# Designing a minibinder against EACC1

The target is the effector-associated constant component EACC1 from Streptomyces, and the site on it mixes oily and charged chemistry. Hydrophobic side chains on a helix, a strand and a loop lie among acidic and basic groups. A binder has to cover the former without burying the latter unpaired. All structures and binding effects described here come from computation and have not been tested experimentally.

Target sequence: MDVKLFIEKESGEDSRDVIELADDLKAELGHSCEGEIDLLFEEAQPGTAPGKGPMAMAGALLVRLGESEGPVGLLRSLFSWLARTDRAVEISVNGVEMKLTRSTPEQQERIVQAVLERIAAGS

Starting design, a 93-residue helical minibinder: SASLEAARQLIIQFLAASRSKESKKEKDKKQKAYRKAFEKQFADLSLKDKKKVTDFAALIRKMLEKSKLSKLADELFDALDKEKKEVDAALAQ

Each trial mutates the current lead, initially the starting design. Mutations are always in the binder and are carried forward only if the variant improves on the lead.

## Trial 1: A16->H, F56->W

Binder A16, in helix 1, packs against target F41, E42 and E43, while binder F56, in helix 3, rests on target S15, R16 and I19. With both enlarged, the complex is likely much looser than the current lead's. The variant has no reliable placement on the target. Crowding is plausible at either position, and both mutations are dropped.

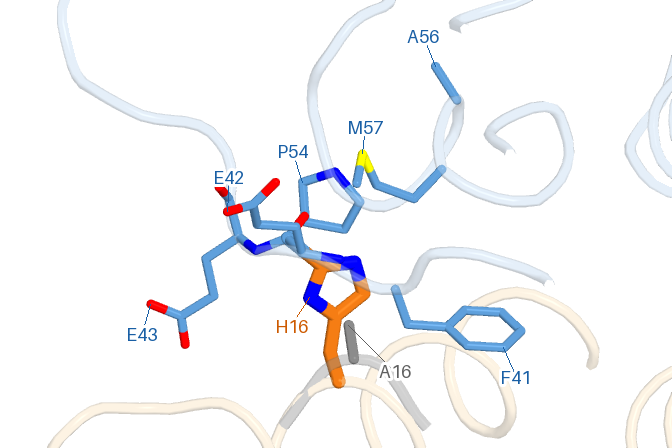
A16->H near target F41, E42 and E43, with the old side chain gray, the new one orange and target residues blue. Dashes in these pictures mark polar contacts in a single prediction; the text follows the consensus of the predictions, so the two can differ.

## Trial 2: E5->D, R19->Q

Both positions are in helix 1. Binder E5 touches target D14, despite their like charges, and hydrogen bonds to target S15. Binder R19 sits near another positive charge, target R64. There is reason to expect weaker binding from this pair, so it is set aside.

The new Q19 hydrogen bonds to the backbone of target L39 and F41 and packs on L40, but binder D5 keeps no steady contact. Aspartate is one methylene shorter than glutamate, and the lost reach may outweigh the glutamine's new bonds.

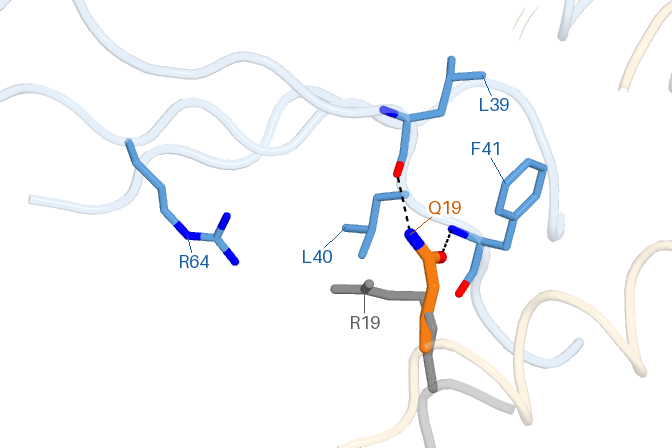
R19->Q beside target L39, L40, F41 and R64.

## Trial 3: R8->Q, R19->Q, K68->G

Binder R8, in helix 1, forms a salt bridge with target D14. Binder R19 lies near target R64, and the loop residue K68 has no lasting contact. The variant's predicted affinity comes out far behind the current lead's.

Binder Q19 again finds the backbone of target L39 and F41, whereas Q8 only grazes target D14, S15 and R16. Losing the salt bridge is a likely cost, though glycine may also loosen the binder's loop.

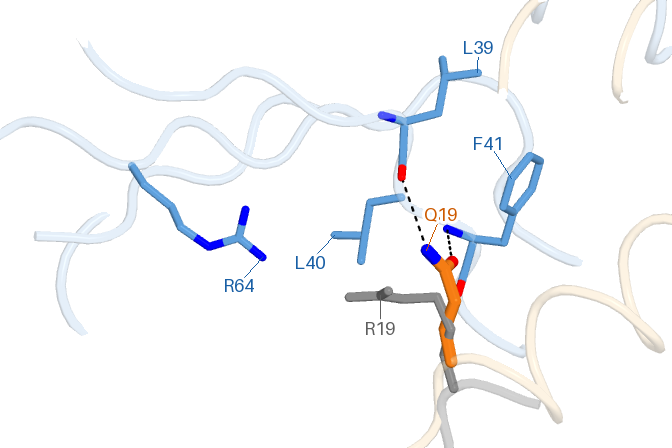
R19->Q with target L39, L40, F41 and R64.

## Trial 4: E5->R, L64->S

Binder E5 contacts target D14 and S15, and binder L64, in helix 3, covers target L39 and F41. The modelled interface is far worse than the current lead's, with no dependable binding mode. Arginine could in principle complement target D14, but the swap may forfeit the bonds to S15, while serine removes hydrophobic cover.

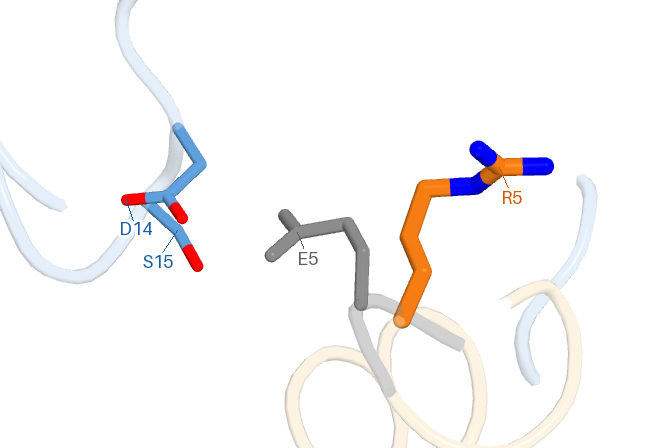
E5->R near target D14 and S15.

## Trial 5: F56->Q, S67->H

Binder F56 lies against the target helix at S15, R16 and I19. Further along helix 3, binder S67 hydrogen bonds to target D38. The mutant complex is likely far looser, and its geometry is uncertain. Glutamine probably cannot replace a flat, nonpolar ring against target I19, and histidine may not fit where serine does.

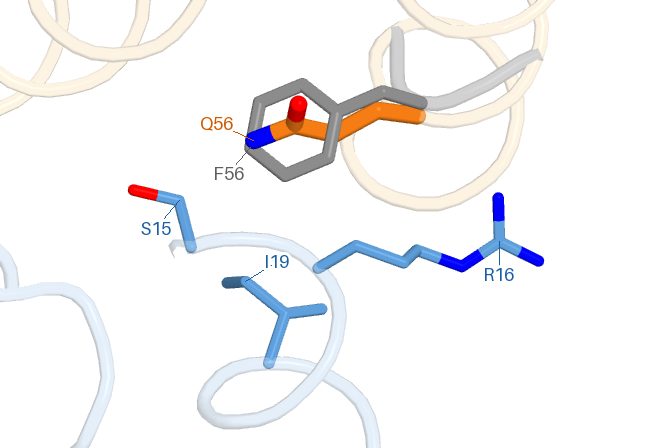
F56->Q laid onto the earlier design's pose, with target S15, R16 and I19.

## Trial 6: F56->Y, S67->E

The same binder residues change, F56 on the target helix and S67 beside target D38. Binding is expected to be much weaker, and no convincing arrangement emerges. Tyrosine keeps the ring but adds a hydroxyl that needs a partner, while glutamate would bring negative charge toward target D38. Either could be responsible.

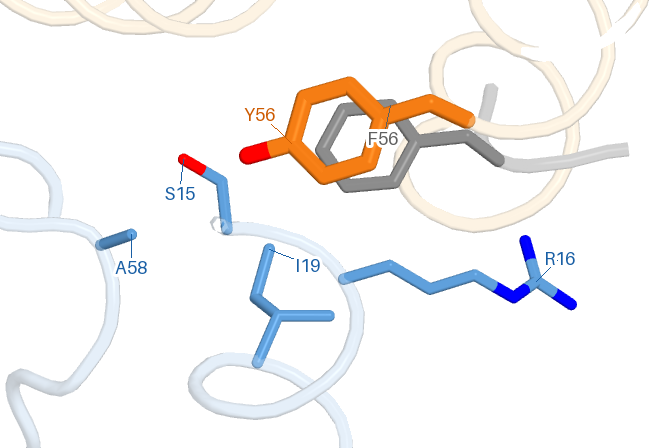
F56->Y with target S15, R16, I19 and A58.

## Trial 7: K30->V, D55->Q, K68->E

Binder K30, in helix 2, forms a salt bridge with target E43. Binder D55, in helix 3, just brushes target R16, and K68 makes no steady contact. In predicted affinity, the variant falls behind the current lead.

Binder V30 and E68 do not engage the target, Q55 remains marginal, and I60 loses its packing on target I19. The missing salt bridge may contribute, as may the shift toward negative charge against an acidic surface.

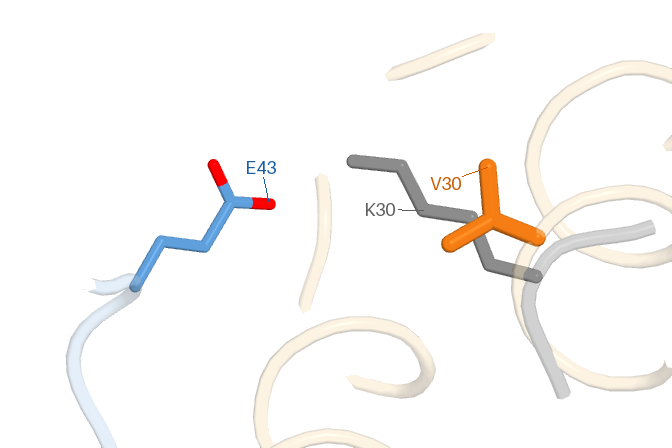
K30->V opposite target E43.

## Trial 8: Y34->W, D55->S

Binder Y34, in helix 2, only skims target E43, as binder D55 does target R16. The modelled interface is about as good as the current lead's, so the lead stays.

Binder W34 makes no steady contact, and S55 still grazes target R16. Binder R8 shifts its packing from target D14 to S15, and L59 slips off target I19. The two mutated positions seem peripheral enough to tolerate these changes.

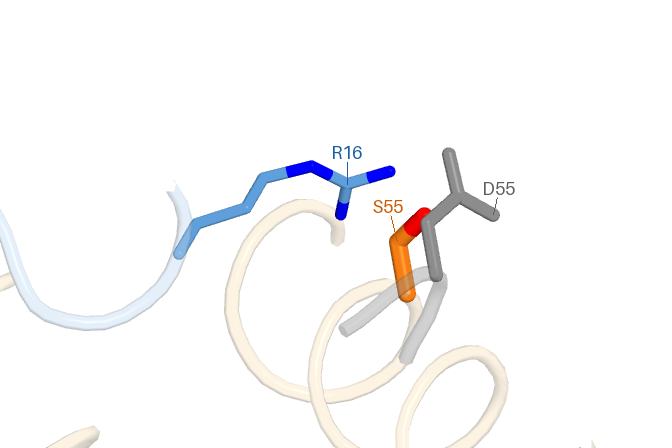
D55->S beside target R16.

## Trial 9: E5->Y, R19->Y, I60->F

Binder E5 bonds to target S15, binder R19 neighbors target R64, and binder I60, in helix 3, packs on target I19. With aromatic rings at all three, the complex is likely far looser. No trustworthy structure results, so steric crowding is only one possible explanation.

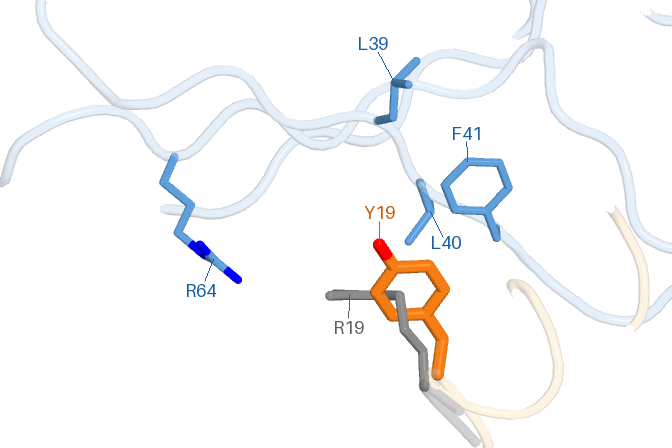
R19->Y laid onto the earlier design's pose, with target L39, L40, F41 and R64.

## Trial 10: A16->L, A17->L, F56->N

Binder A16 fits against target F41, E42 and E43, its neighbor A17 lightly meets E43, and binder F56 covers target I19. There is reason to expect much weaker binding, and the binder finds no settled position. Two leucines may push helix 1 off the target loop, while asparagine offers helix 3 little nonpolar surface.

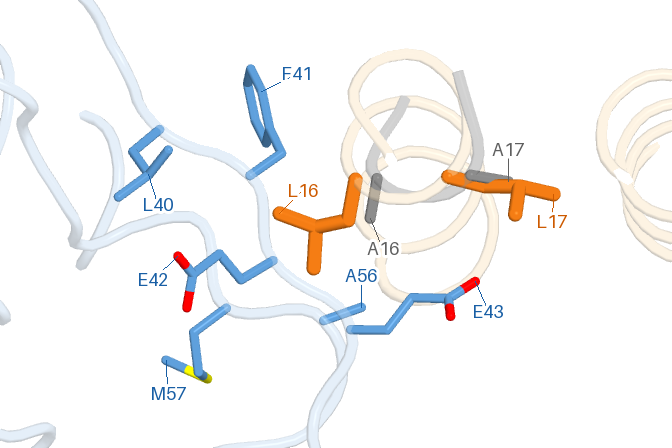
A16->L and A17->L laid onto the earlier design's pose, near target F41, E42 and E43.

## Trial 11: A16->H, M63->D

Binder A16 faces the target loop around F41. Binder M63, in helix 3, spans target I19, D23 and L39. Predicted affinity comes out far behind, with no credible docked structure. Aspartate would sit between hydrophobic groups and beside the like-charged target D23. Histidine at binder position 16 also featured in trial 1, so it remains a suspect too.

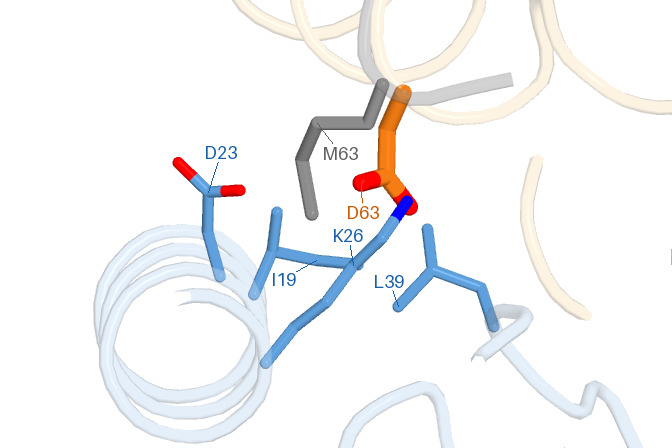
M63->D laid onto the earlier design's pose, among target I19, D23, K26 and L39.

## Trial 12: F56->W, M63->S

Binder F56 and M63 both pack on target I19, with M63 also reaching target D23 and L39. The computed interface is much poorer than the current lead's, and the binder's orientation is unresolved. Tryptophan may be too large for one site, and serine too small and polar for the other.

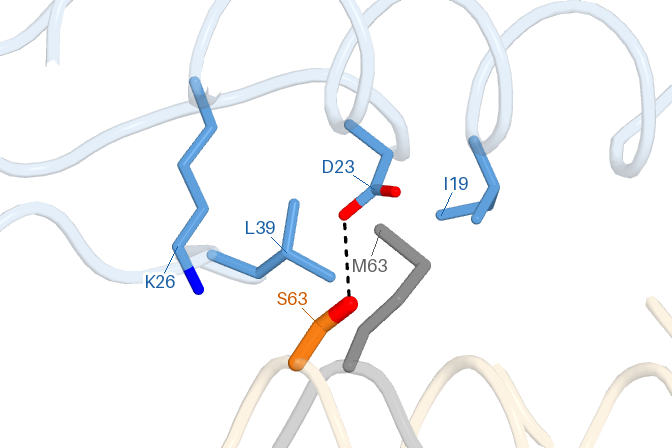
M63->S with target I19, D23, K26 and L39.

## Trial 13: I12->F, L59->A

Binder I12, in helix 1, packs on target F41 and A56. Binder L59, in helix 3, lies on target R16 and I19. This complex is likely much looser, and it cannot be modelled with confidence. Phenylalanine may overfill the space beside target F41 while alanine leaves a gap over I19; bulk added in one place need not repay bulk removed in another.

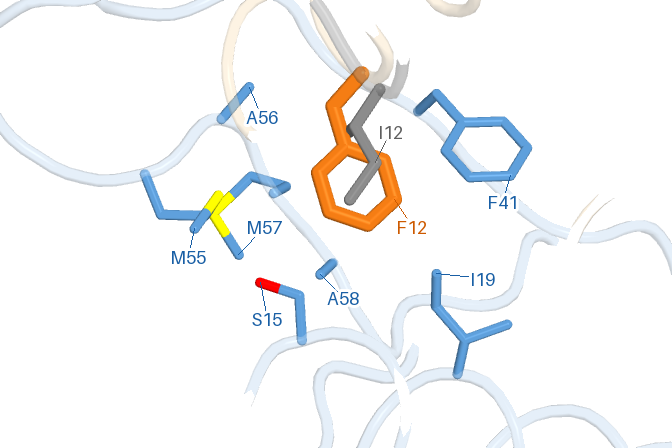
I12->F near target I19, F41, A56 and A58.

## Trial 14: F56->T, L59->D

Binder F56 and L59, one helical turn apart, share target R16 and I19. The pair of mutations is expected to weaken binding greatly, and no firm placement is found. Aspartate might pair with target R16, but both replacements are smaller and more polar, probably leaving target I19 poorly covered.

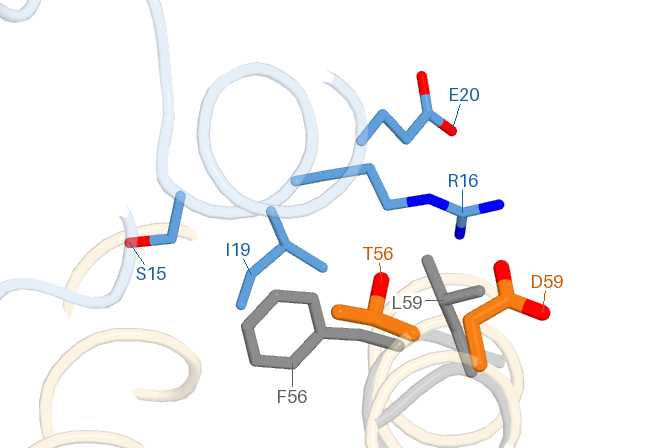
L59->D and F56->T laid onto the earlier design's pose, with target S15, R16, I19 and E20.

## Trial 15: E5->N, K30->A

Binder E5 hydrogen bonds to target S15, and binder K30 pairs with target E43. Predicted affinity trails the current lead's by a wide margin, and the docking is unreliable. Asparagine removes the like charge near target D14 but is shorter, and alanine cannot form a salt bridge. Polar contacts at opposite edges of the site may thus be lost together.

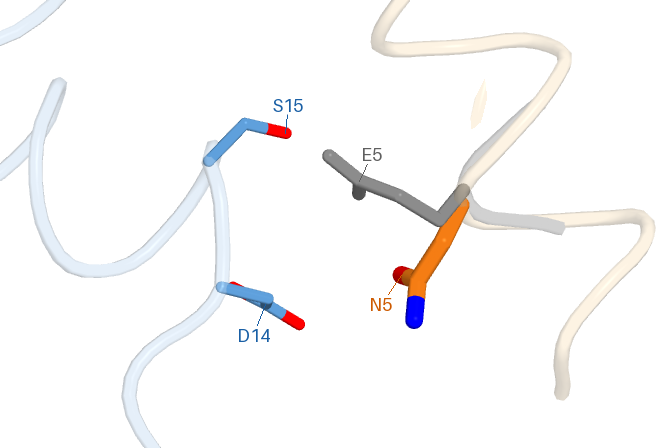
E5->N beside target D14 and S15.

## Trial 16: I60->K, M63->L

Binder I60 packs on target I19, and binder M63 on target I19, D23 and L39. The modelled interface is far worse, with no well-defined binding mode. Burying lysine's charge against a hydrophobic patch is the likelier problem, but the milder leucine substitution cannot be judged separately.

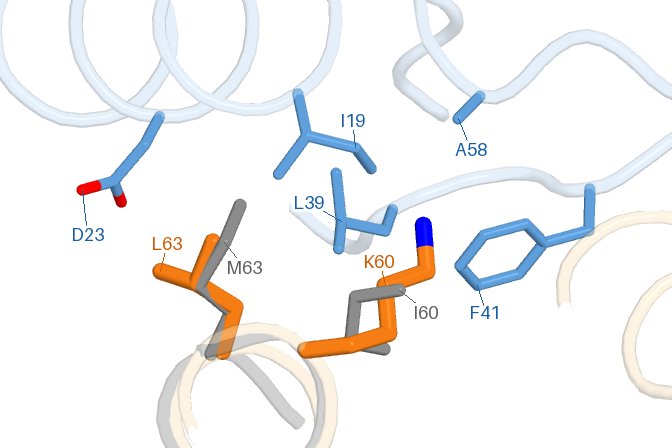
M63->L and I60->K laid onto the earlier design's pose, near target I19, D23, L39 and F41.

## Trial 17: R19->Q, M63->I

Binder R19 sits close to the like-charged target R64, and binder M63 lies across target I19, D23 and L39. The mutant complex is likely tighter than the current lead's. This variant becomes the lead, carrying both mutations forward.

Binder Q19 packs on target F41 and hydrogen bonds to its backbone. Binder I63 keeps target D23 and L39 but gives up I19. Binder L69 now reaches target D38, and binder L72, in helix 4, reaches F41. Glutamine plausibly trades repulsion for a hydrogen bond, and compact isoleucine may let neighboring residues settle closer. Since R19->Q also appears in trials 2 and 3, it evidently cannot guarantee a gain, and credit belongs to the pair.

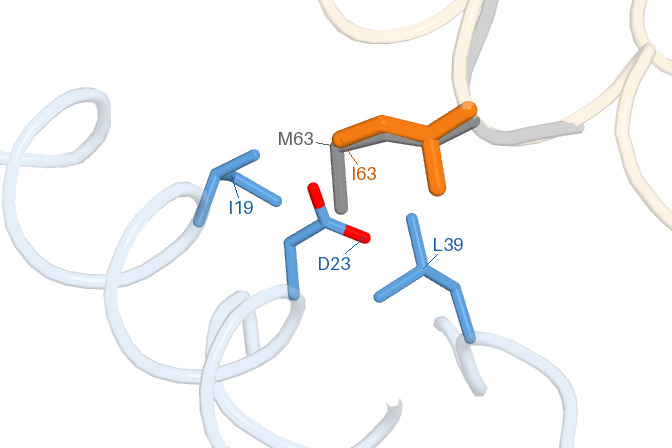
M63->I with target I19, D23 and L39.

## Trial 18: Q9->V, I12->V, L69->Q

In the current lead, binder Q9 of helix 1 hydrogen bonds to target S15 and packs on M55. Binder I12 touches target A56, and the loop residue L69 touches target D38. There is reason to expect stronger binding from these mutations, and all three pass into a new lead.

Binder V9 only brushes its old partners, while V12 packs on target F41 and A58. Binder Q69 packs on target D38 and L39 and hydrogen bonds to the L39 backbone. Binder Q19 adds its own bond to that backbone and shifts its packing from target F41 to L40, while binder K30 stops packing on target E43. Smaller side chains may seat helix 1 better as the glutamines satisfy exposed backbone, though their contributions are not separated.

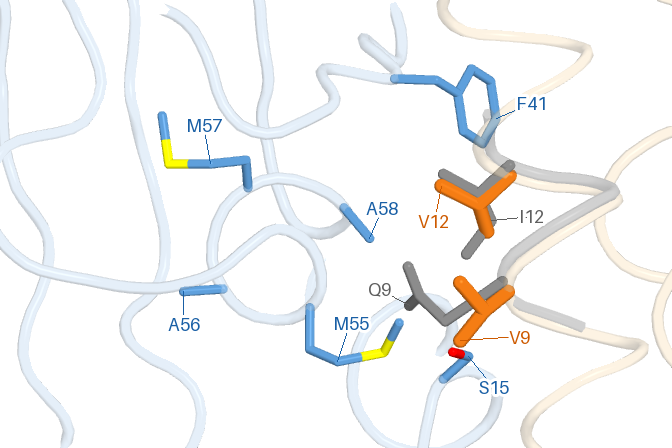
I12->V and Q9->V near target S15, F41, M55, A56 and A58.

## Trial 19: E5->D, S23->G, I60->L

Binder E5 contacts target D14 and S15, the binder loop residue S23 has no steady partner, and binder I60 now packs on target I19 and F41. Predicted affinity comes out far behind the current lead's, and the mutations are discarded.

Binder D5 keeps the bonds to target S15 this time, and L60 keeps both partners. Elsewhere, binder R8 stops packing on target D14, S67 loses a hydrogen bond to target K26, and Q19 moves from target L40 back to F41. These modest shifts do not readily explain so large a decline.

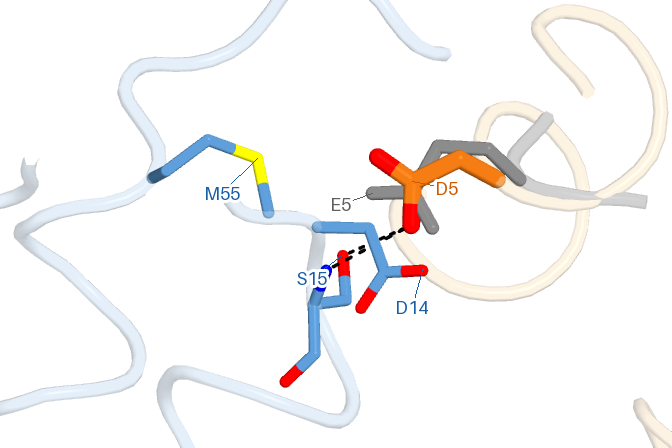
E5->D with target D14, S15 and M55.

## What the predictions favor

The best design is that of trial 18, which combines Q9->V, I12->V, R19->Q, M63->I and L69->Q. Its interface is modelled with confidence, and it is predicted to bind far better than the starting design.

Final sequence: SASLEAARVLIVQFLAASQSKESKKEKDKKQKAYRKAFEKQFADLSLKDKKKVTDFAALIRKILEKSKQSKLADELFDALDKEKKEVDAALAQ

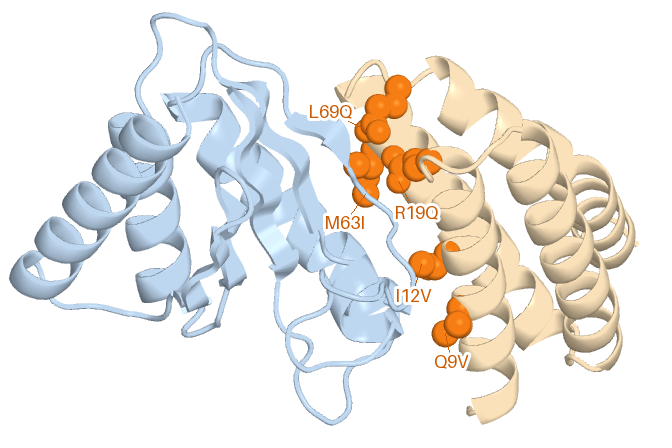
The final complex, with the target pale blue, the binder pale orange and side chains that differ from the start as orange spheres.

The predictions favor a closely fitted hydrophobic center. Binder F56, L59 and I60 cover target I19, and binder I63 and L64 cover target L39. Binder V12, L15, A16, I60 and L72 surround target F41, with small side chains preferred at binder positions 12 and 16.

Around that center, the favored design uses neutral amides, binder Q19 and Q69, to bond to the target backbone at L39 and F41. At the rim, binder R8 and K66 form salt bridges with target D14 and D23, while binder E5, Y34 and S67 hydrogen bond to target S15, E43 and K26, respectively.

Because the mutations come in groups, the cautions are inferences. The predictions argue against extra bulk at binder positions 12 and 16, against charged or small side chains at 59, 60, 63 and 64, and against giving up R8. They also favor leaving binder E5 and F56 alone, since every variant replacing either is predicted to bind more weakly, even when the replacement is chemically similar.